The starting design is a 91-residue minibinder that rests two helices, and the loop between them, against a DUF1659 domain-containing protein from Romboutsia.

Target sequence: MSVVVTKNPSGLKMRFECGEDELTGKLKMRNKTYPNIKADATDEEVHAVGLALASLQSNNLVEIAKIDNSTLSL

Starting binder sequence: MSEREKKEKILQEIKEELKNEKYLEAMVKVLKKRVEKSQNPSFKQVLVILNGIGKFSPDVKVEIVVLILRFLKLSVEDLKEIEEEAKKEVN

Here is the predicted structure of the unmutated complex.
């Protein structure tokens, strides 16, 4: 009997640099996550939309991540 | 009321209307048409978003559409025209 995999909705996480912390001198980071992306969305589709969304604002984009989620059951 | 406050009021009204999925889909169509007719090269990114928006849930689509409306730096009059055009597209 094999494990049943249910693909749940994905997330699009975007990470931005937002200047320096005056106390530590380290770069401030800000995350934005867009939840509830259809599970059949491809990595390429999600990445392209992420780049386009980043272009609508001025902070430096450091990372685009697609966060996939699956439920495992019998 | 300042121009900025008027824009925020109309944007909040549109945001509430976008909770209706037929209106949301109509607004996406209207925005695509307007962006496609524009010769402004900075709008190419908006078209990429609008073509990919179908993979997102309705509540995230509403958030993204409002972000686009803010990015386009539209006048109050332009926003009202777009709102009316989307209402016609529903039918």
């Amino acid at each position: 009997m094999s494990v049943v995999v249910t693909k749940n909705p994905s997330g699009l996480k975007m990470r931005f640099e937002c200047g320096e912390d005056e106390l530590t001198g380290k770069l401030k980071m800000r995350n934005k996550t867009y939840p509830n992306i259809k599970a059949d969305a491809t990595d390429e589709e999600v990445h392209a939309v992420g780049l386009a969304l980043a272009s609508l604002q001025s902070n430096n984009l450091v990372e685009i991540a697609k966060i996939d989620n699956s439920t495992l059951s019998l | 009321m300042s121009e900025r406050e008027k824009k925020e009021k109309i944007l909040q009204e549109i945001k509430e209307e976008l909770k209706n999925e037929k209106y949301l889909e109509a607004m996406v169509k209207v925005l695509k048409k307007r962006v496609e007719k524009s010769q402004n090269p900075s709008f190419k990114q908006v078209l990429v978003i609008l073509n990919g928006i179908g993979k997102f849930s309705p509540d995230v689509k509403v958030e993204i559409v409002v972000l686009i409306l803010r990015f386009l730096k539209l006048s109050v009059e332009d926003l009202k025209e777009i709102e009316e055009e989307a209402k016609k597209e529903v039918n």

All structures and outcomes here come from computation, and none has been measured in an experiment.

On the binder's third helix, Gln45, Val48 and Ile49 lie against a helical stretch of the target from Ala48 to Leu56, while Gly54 and Lys55 meet the target loop around Lys38. In the binder's connecting loop, Phe56 nestles among target Leu12, Tyr34, Ile37 and Val49. The fourth helix contributes Val60, Glu63, Ile64, Leu67 and Phe71, which reach from the target strand carrying Lys32 and Tyr34 across to Leu56.

Binder Lys55 makes a salt bridge with target Asp40, touches Ala41 and shares a backbone hydrogen bond with Lys38. Would Lys55→Asp make the binder better? Probably not; it looks worse. Aspartate keeps the backbone bond and the Ala41 contact, but loses the salt bridge and sits near target Glu45. Repulsion between like charges is a plausible cause.

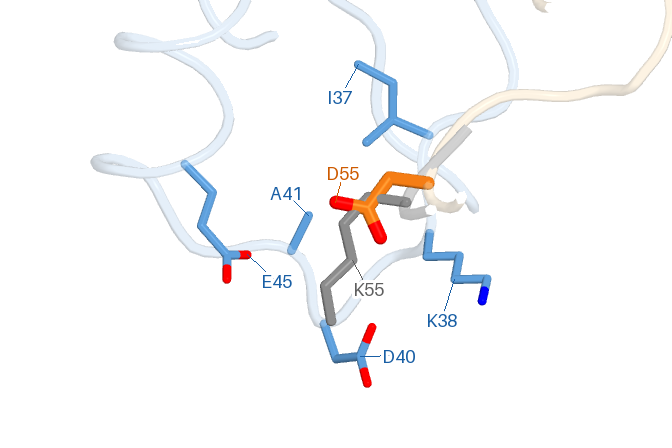
Lys55→Asp, with the old side chain in gray, the new one in orange, and target residues including Lys38, Asp40 and Glu45 in blue. These views use one predicted model apiece and draw its polar contacts as dashes; the text counts only contacts that most of the models share.

Is there any binding benefit from Lys55→Pro, which replaces the same partner of target Asp40? Yes, a predicted benefit, and proline enters the working design, the best version so far. The bond to Lys38 and the contact with Ala41 persist. The salt bridge goes, as do binder Gly54's hydrogen bond to target Lys38 and binder Val48's contact with target Ala48. These losses do not explain a gain, though proline's rigidity may suit the end of the helix in this particular sequence.

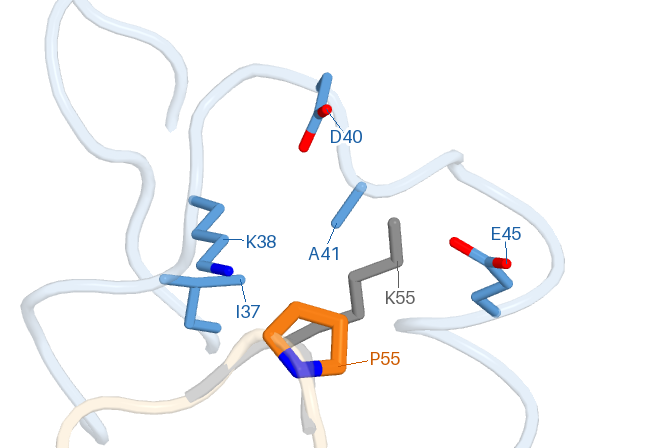
Lys55→Pro beside target Lys38, Asp40 and Ala41.

Binder Phe56 now touches target Leu12, Ile37 and Val49, binder Val60 lies against target Tyr34 and Pro35, and binder Glu63 pairs with target Lys32. Is the Phe56→Glu/Val60→Thr/Glu63→Asn variant an improvement over the working design? No, it is predicted to be a large step backward. The binder can no longer be placed reliably on the target. Putting a charge into a hydrophobic patch is a likely cost, but the three changes cannot be separated.

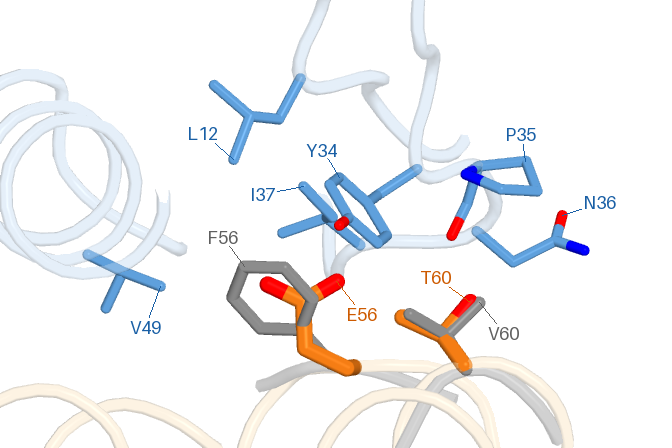
Phe56→Glu/Val60→Thr laid onto the earlier design's pose, near target Leu12, Tyr34, Ile37 and Val49.

Binder Val48 rests on target Ala52. Is Val48→Pro a gain-of-affinity change? No, it reduces predicted affinity. Proline still touches Ala52, but other contacts shift: binder Gln45 trades its packing for a hydrogen bond to the backbone of target Ser55, binder Val46 meets target Leu56, and binder Ile64 leaves target Leu53. Proline cannot donate a backbone hydrogen bond, so it probably distorts the helix here.

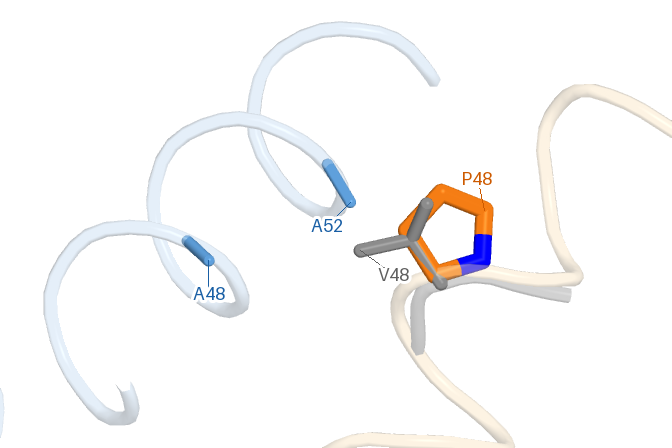
Val48→Pro facing target Ala48 and Ala52.

Binder Ile10 has no lasting contact with the target, Gln45 lies against target Ala52 and Ser55, and Pro55 meets target Lys38 and Ala41. Does Ile10→Val/Gln45→Asn/Pro55→Lys improve binding, or is it a liability? Neither; it is modelled as neutral and is not kept. Asn45 adds a hydrogen bond to Ser55, and the Asp40 salt bridge returns along with the lost contacts of binder Val48 and Gly54. Extra contacts need not add up to a better design.

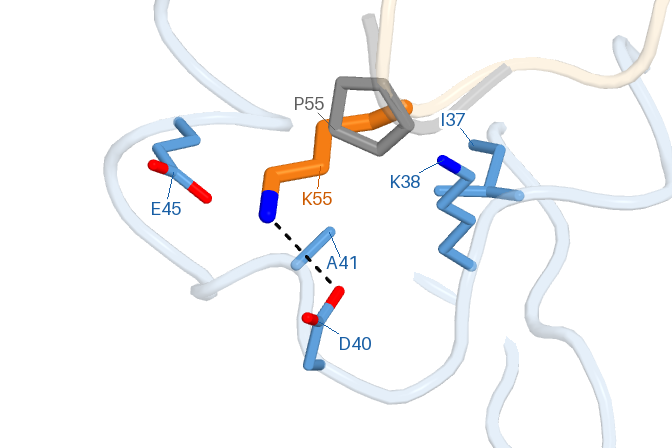
Pro55→Lys beside target Lys38, Asp40 and Ala41.

Would Val60→Asp, at the binder position touching target Tyr34 and Pro35, make the binder better? Probably, yes, and it joins the working design. Aspartate keeps only the Tyr34 contact. Binder Val48 regains target Ala48, while binder Ser57 loses its backbone bond and packing with target Asn36. A polar side chain may be more comfortable here, but the contacts offer no clear explanation.

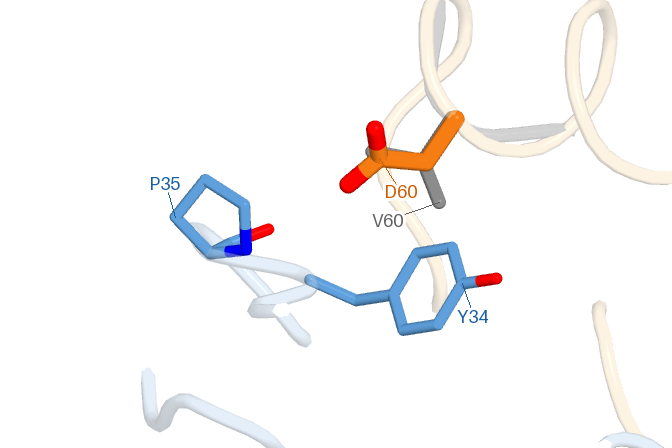
Val60→Asp next to target Tyr34 and Pro35.

Binder Gln45 touches target Ala52 and Ser55, binder Ile53 grazes target Val49, and binder Ile64 sits against target Tyr34 and Leu53. Does any binding benefit come from Gln45→Gly/Ile53→Trp/Ile64→Lys? None; it is a severe predicted liability. No dependable arrangement of the complex emerges. Glycine may loosen the helix, tryptophan may crowd its neighbors, and lysine brings charge to a hydrophobic contact, so any of them could contribute.

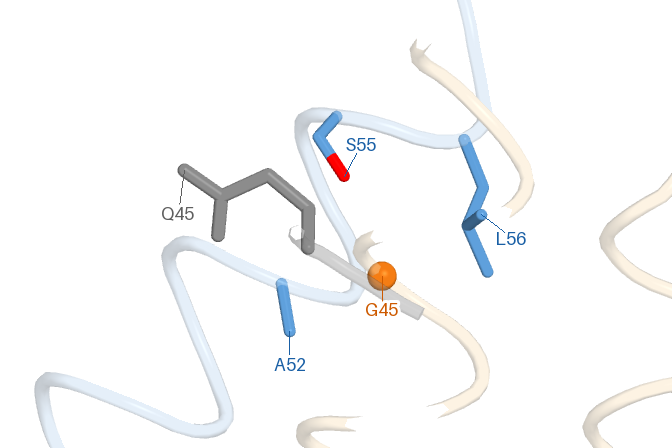
Gln45→Gly near target Ala52, Ser55 and Leu56.

Binder Ile49 contacts target Ala52, Leu53 and Leu56, lying between Gln45, on target Ser55, and Ile53, near target Val49. Is Gln45→Leu/Ile49→Trp/Ile53→Met an improvement on the working design? No, it is computed to be far worse. The binder's position becomes too uncertain to read new contacts. Tryptophan may be too bulky for the space isoleucine fills, although this variant does not isolate it.

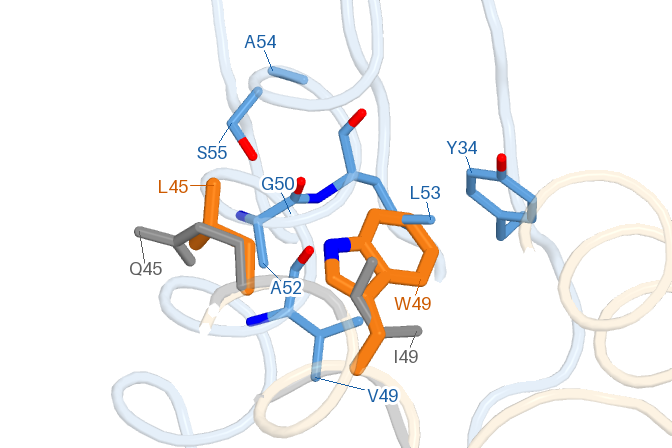
Gln45→Leu/Ile49→Trp laid onto the earlier design's pose, near target Val49, Ala52, Leu53 and Ser55.

Binder Val46 only brushes target Leu56. Does Val46→Ile bring a gain in affinity? No, predicted affinity is essentially unchanged, and valine stays. Isoleucine makes the same glancing contact, so its extra carbon seems to find little to do.

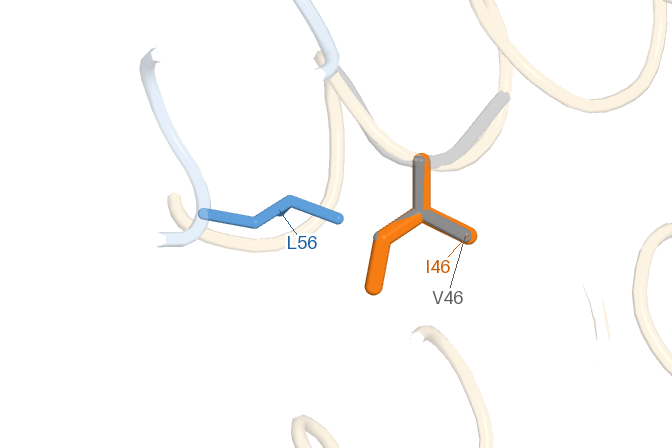
Val46→Ile beside target Leu56.

Binder Gly54 has no consistent target contact in the working design. Does Gly54→Asp help binding or hinder it? Neither, by the prediction, so glycine remains. Aspartate just reaches target Lys38, and binder Pro55 now leans on that lysine too. The opposite charges form no salt bridge, which may be why nothing is gained.

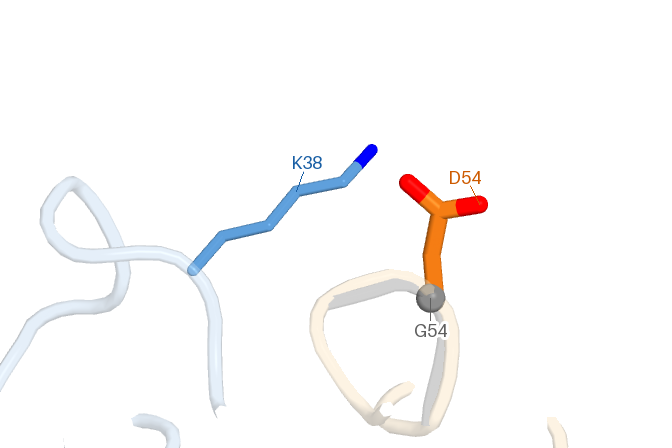
Gly54→Asp beside target Lys38.

Binder Leu67 lies against target Leu56. Would Leu67→Thr make the binder better? Probably not; it looks unchanged, and leucine is retained. The shorter threonine hardly reaches Leu56. Binder Ile49 and Phe71 also cover that residue, perhaps making this contact dispensable.

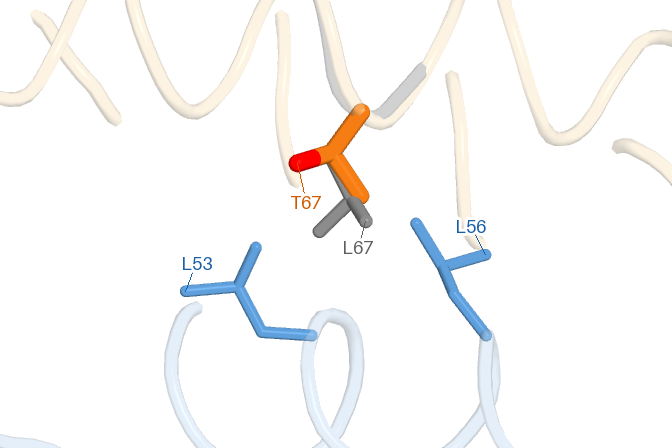
Leu67→Thr near target Leu53 and Leu56.

Is there a binding benefit from Val46→Phe, where the binder's valine skims target Leu56? None; it is expected to be a liability. The ring does make fuller contact with Leu56, so the contacts alone do not explain the result. Its bulk may be awkward at a position that tolerates isoleucine.

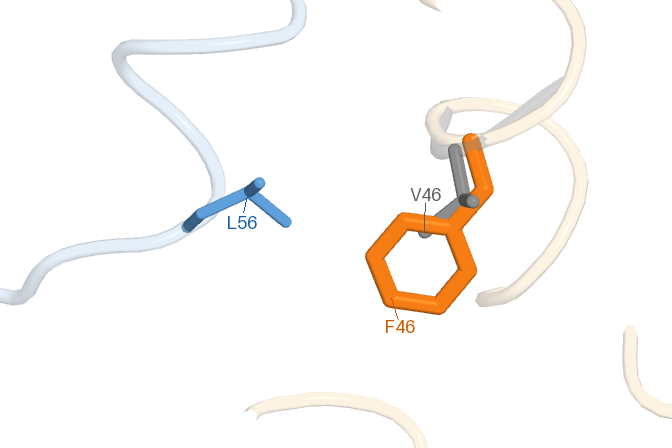
Val46→Phe beside target Leu56.

On the binder's fourth helix, Glu63 pairs with target Lys32, Ile64 touches target Tyr34 and Leu53, and Phe71 meets target Leu56. Is Glu63→Gln/Ile64→Thr/Phe71→Tyr an improvement over the working design? No, the prediction is a major step backward. The variant has no trustworthy placement on the target. Removing a charge while making two hydrophobic contacts more polar probably undermines this face of the helix, though no single change can be blamed.

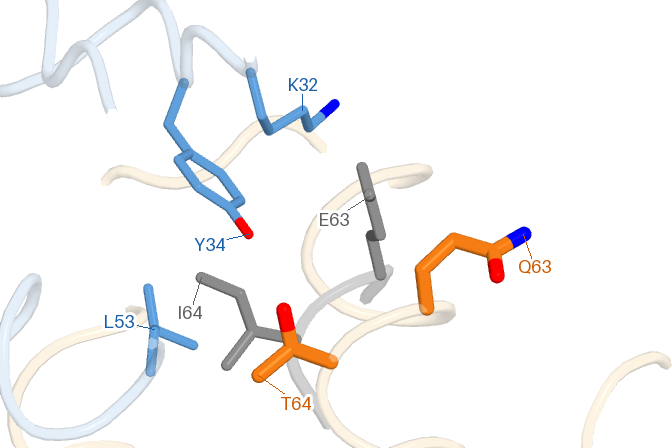
Glu63→Gln/Ile64→Thr near target Lys32, Tyr34 and Leu53.

Binder Asp60 rests on target Tyr34. Is Asp60→Thr a gain-of-affinity change? No, computed affinity stays about the same, and aspartate is kept. Threonine touches Tyr34 as well, which suggests that the earlier gain at this position does not require a negative charge.

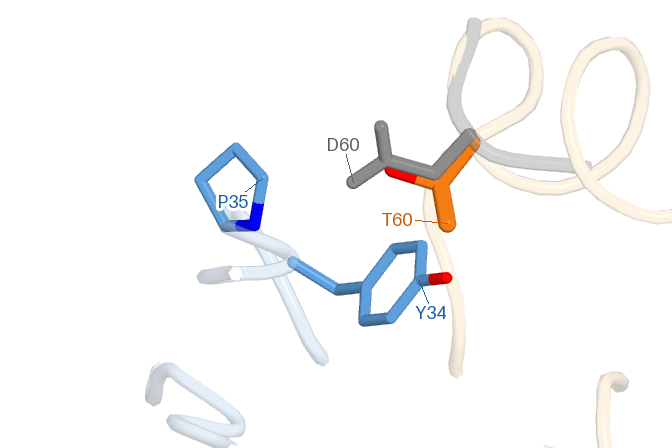
Asp60→Thr next to target Tyr34 and Pro35.

Binder Gly52 scarcely reaches target Val49, while Gln45 touches target Ala52 and Ser55, and Pro55 meets target Lys38 and Ala41. Does Gln45→Asn/Gly52→Leu/Pro55→Lys improve binding, or is it a liability? It improves predicted binding, and all three changes enter the working design. Leu52 lies against target Glu45 and Val49, Asn45 hydrogen-bonds to Ser55, and Lys55 restores the salt bridge with target Asp40. Binder Phe56 also gains target Leu53.

Leucine filling the space left by glycine is an appealing explanation, since the other two changes appeared in a neutral variant. That variant also differed at binder positions 10 and 60, however, so the credit belongs to the combination.

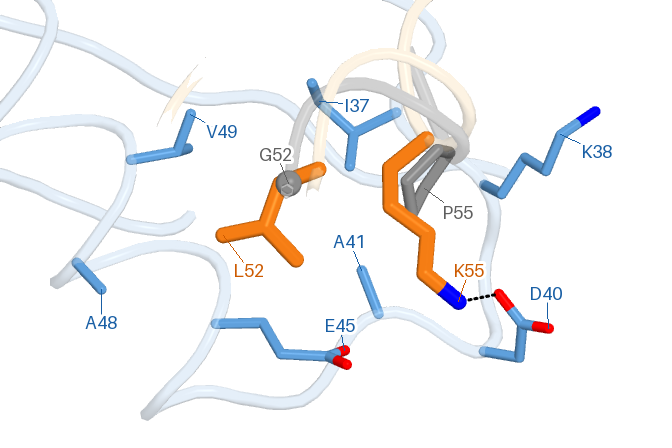
Gly52→Leu/Pro55→Lys among target Lys38, Asp40, Glu45 and Val49.

Binder Lys55 once more pairs with target Asp40 and meets Lys38 and Ala41. Would Lys55→Pro make this binder better? Probably not; it looks far worse, and lysine stays. Proline keeps the backbone bond and touches Lys38 and Ala41, but the salt bridge disappears and binder Phe56 loses target Leu53. The same change helped earlier despite breaking that salt bridge, so context seems decisive. Perhaps a rigid proline cannot accommodate the packing around binder Leu52.

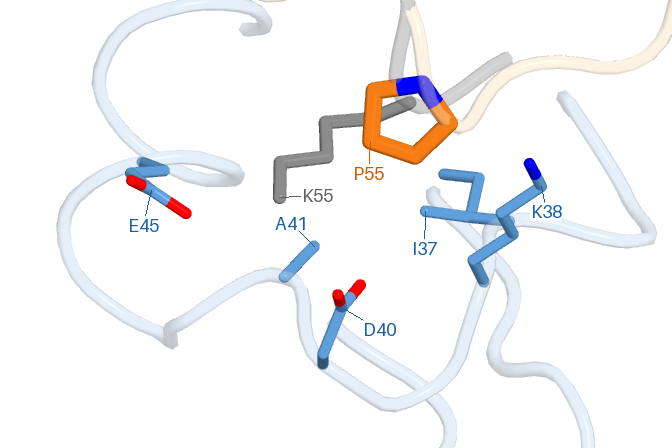
Lys55→Pro near target Lys38, Asp40, Ala41 and Glu45.

Binder Ile49 touches target Ala52, Leu53 and Leu56. Is there any binding benefit from Ile49→Val? No benefit and no harm are predicted, so isoleucine remains. Valine gives up Leu56, and binder Val48 loses target Ala48. The remaining contacts with Ala52 and Leu53 appear to be enough.

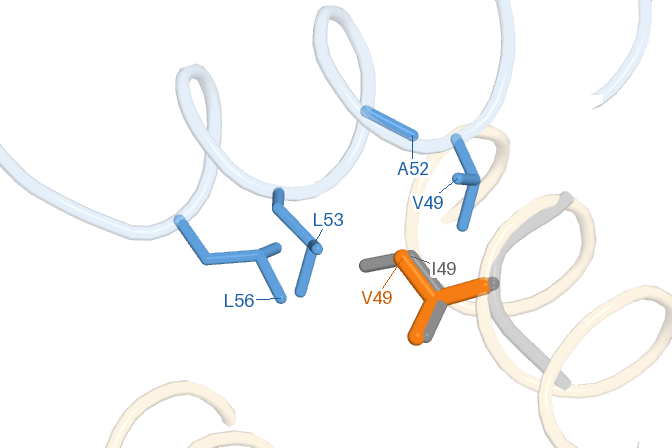
Ile49→Val facing target Ala52, Leu53 and Leu56.

The best design overall carries Gln45→Asn/Gly52→Leu/Val60→Asp, with the original lysine at position 55. It is predicted to be far better than the starting design, and its interface is modelled with confidence.

Final binder sequence: MSEREKKEKILQEIKEELKNEKYLEAMVKVLKKRVEKSQNPSFKNVLVILNLIGKFSPDDKVEIVVLILRFLKLSVEDLKEIEEEAKKEVN

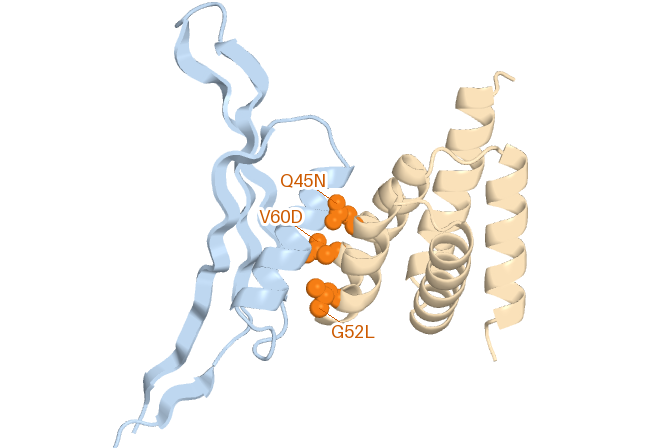
The final complex, with the target in pale blue, the binder in pale orange, and side chains that differ from the start as orange spheres.

Against this target, the predictions favor a hydrophobic center with polar partners around it. Binder Phe56 and Ile64 cover target Tyr34 and Leu53, while Val48, isoleucine or valine at 49, Leu52 and Phe71 line the target helix. Around them, binder Asn45 bonds to target Ser55, and binder Lys55 and Glu63 pair with target Asp40 and Lys32. Support for positions 45, 52, 56, 63, 64 and 71 comes only from contacts and combined changes. Position 60 does well with a small polar residue, either aspartate or threonine, and positions 54 and 67 show some tolerance.

The predictions disfavor aspartate at binder position 55, proline at 48 and phenylalanine at 46, as well as combinations that bring charge, polarity or tryptophan's bulk into the hydrophobic center. Proline at 55 is favored in one setting and strongly disfavored in another, so that choice needs rechecking whenever its neighbors change.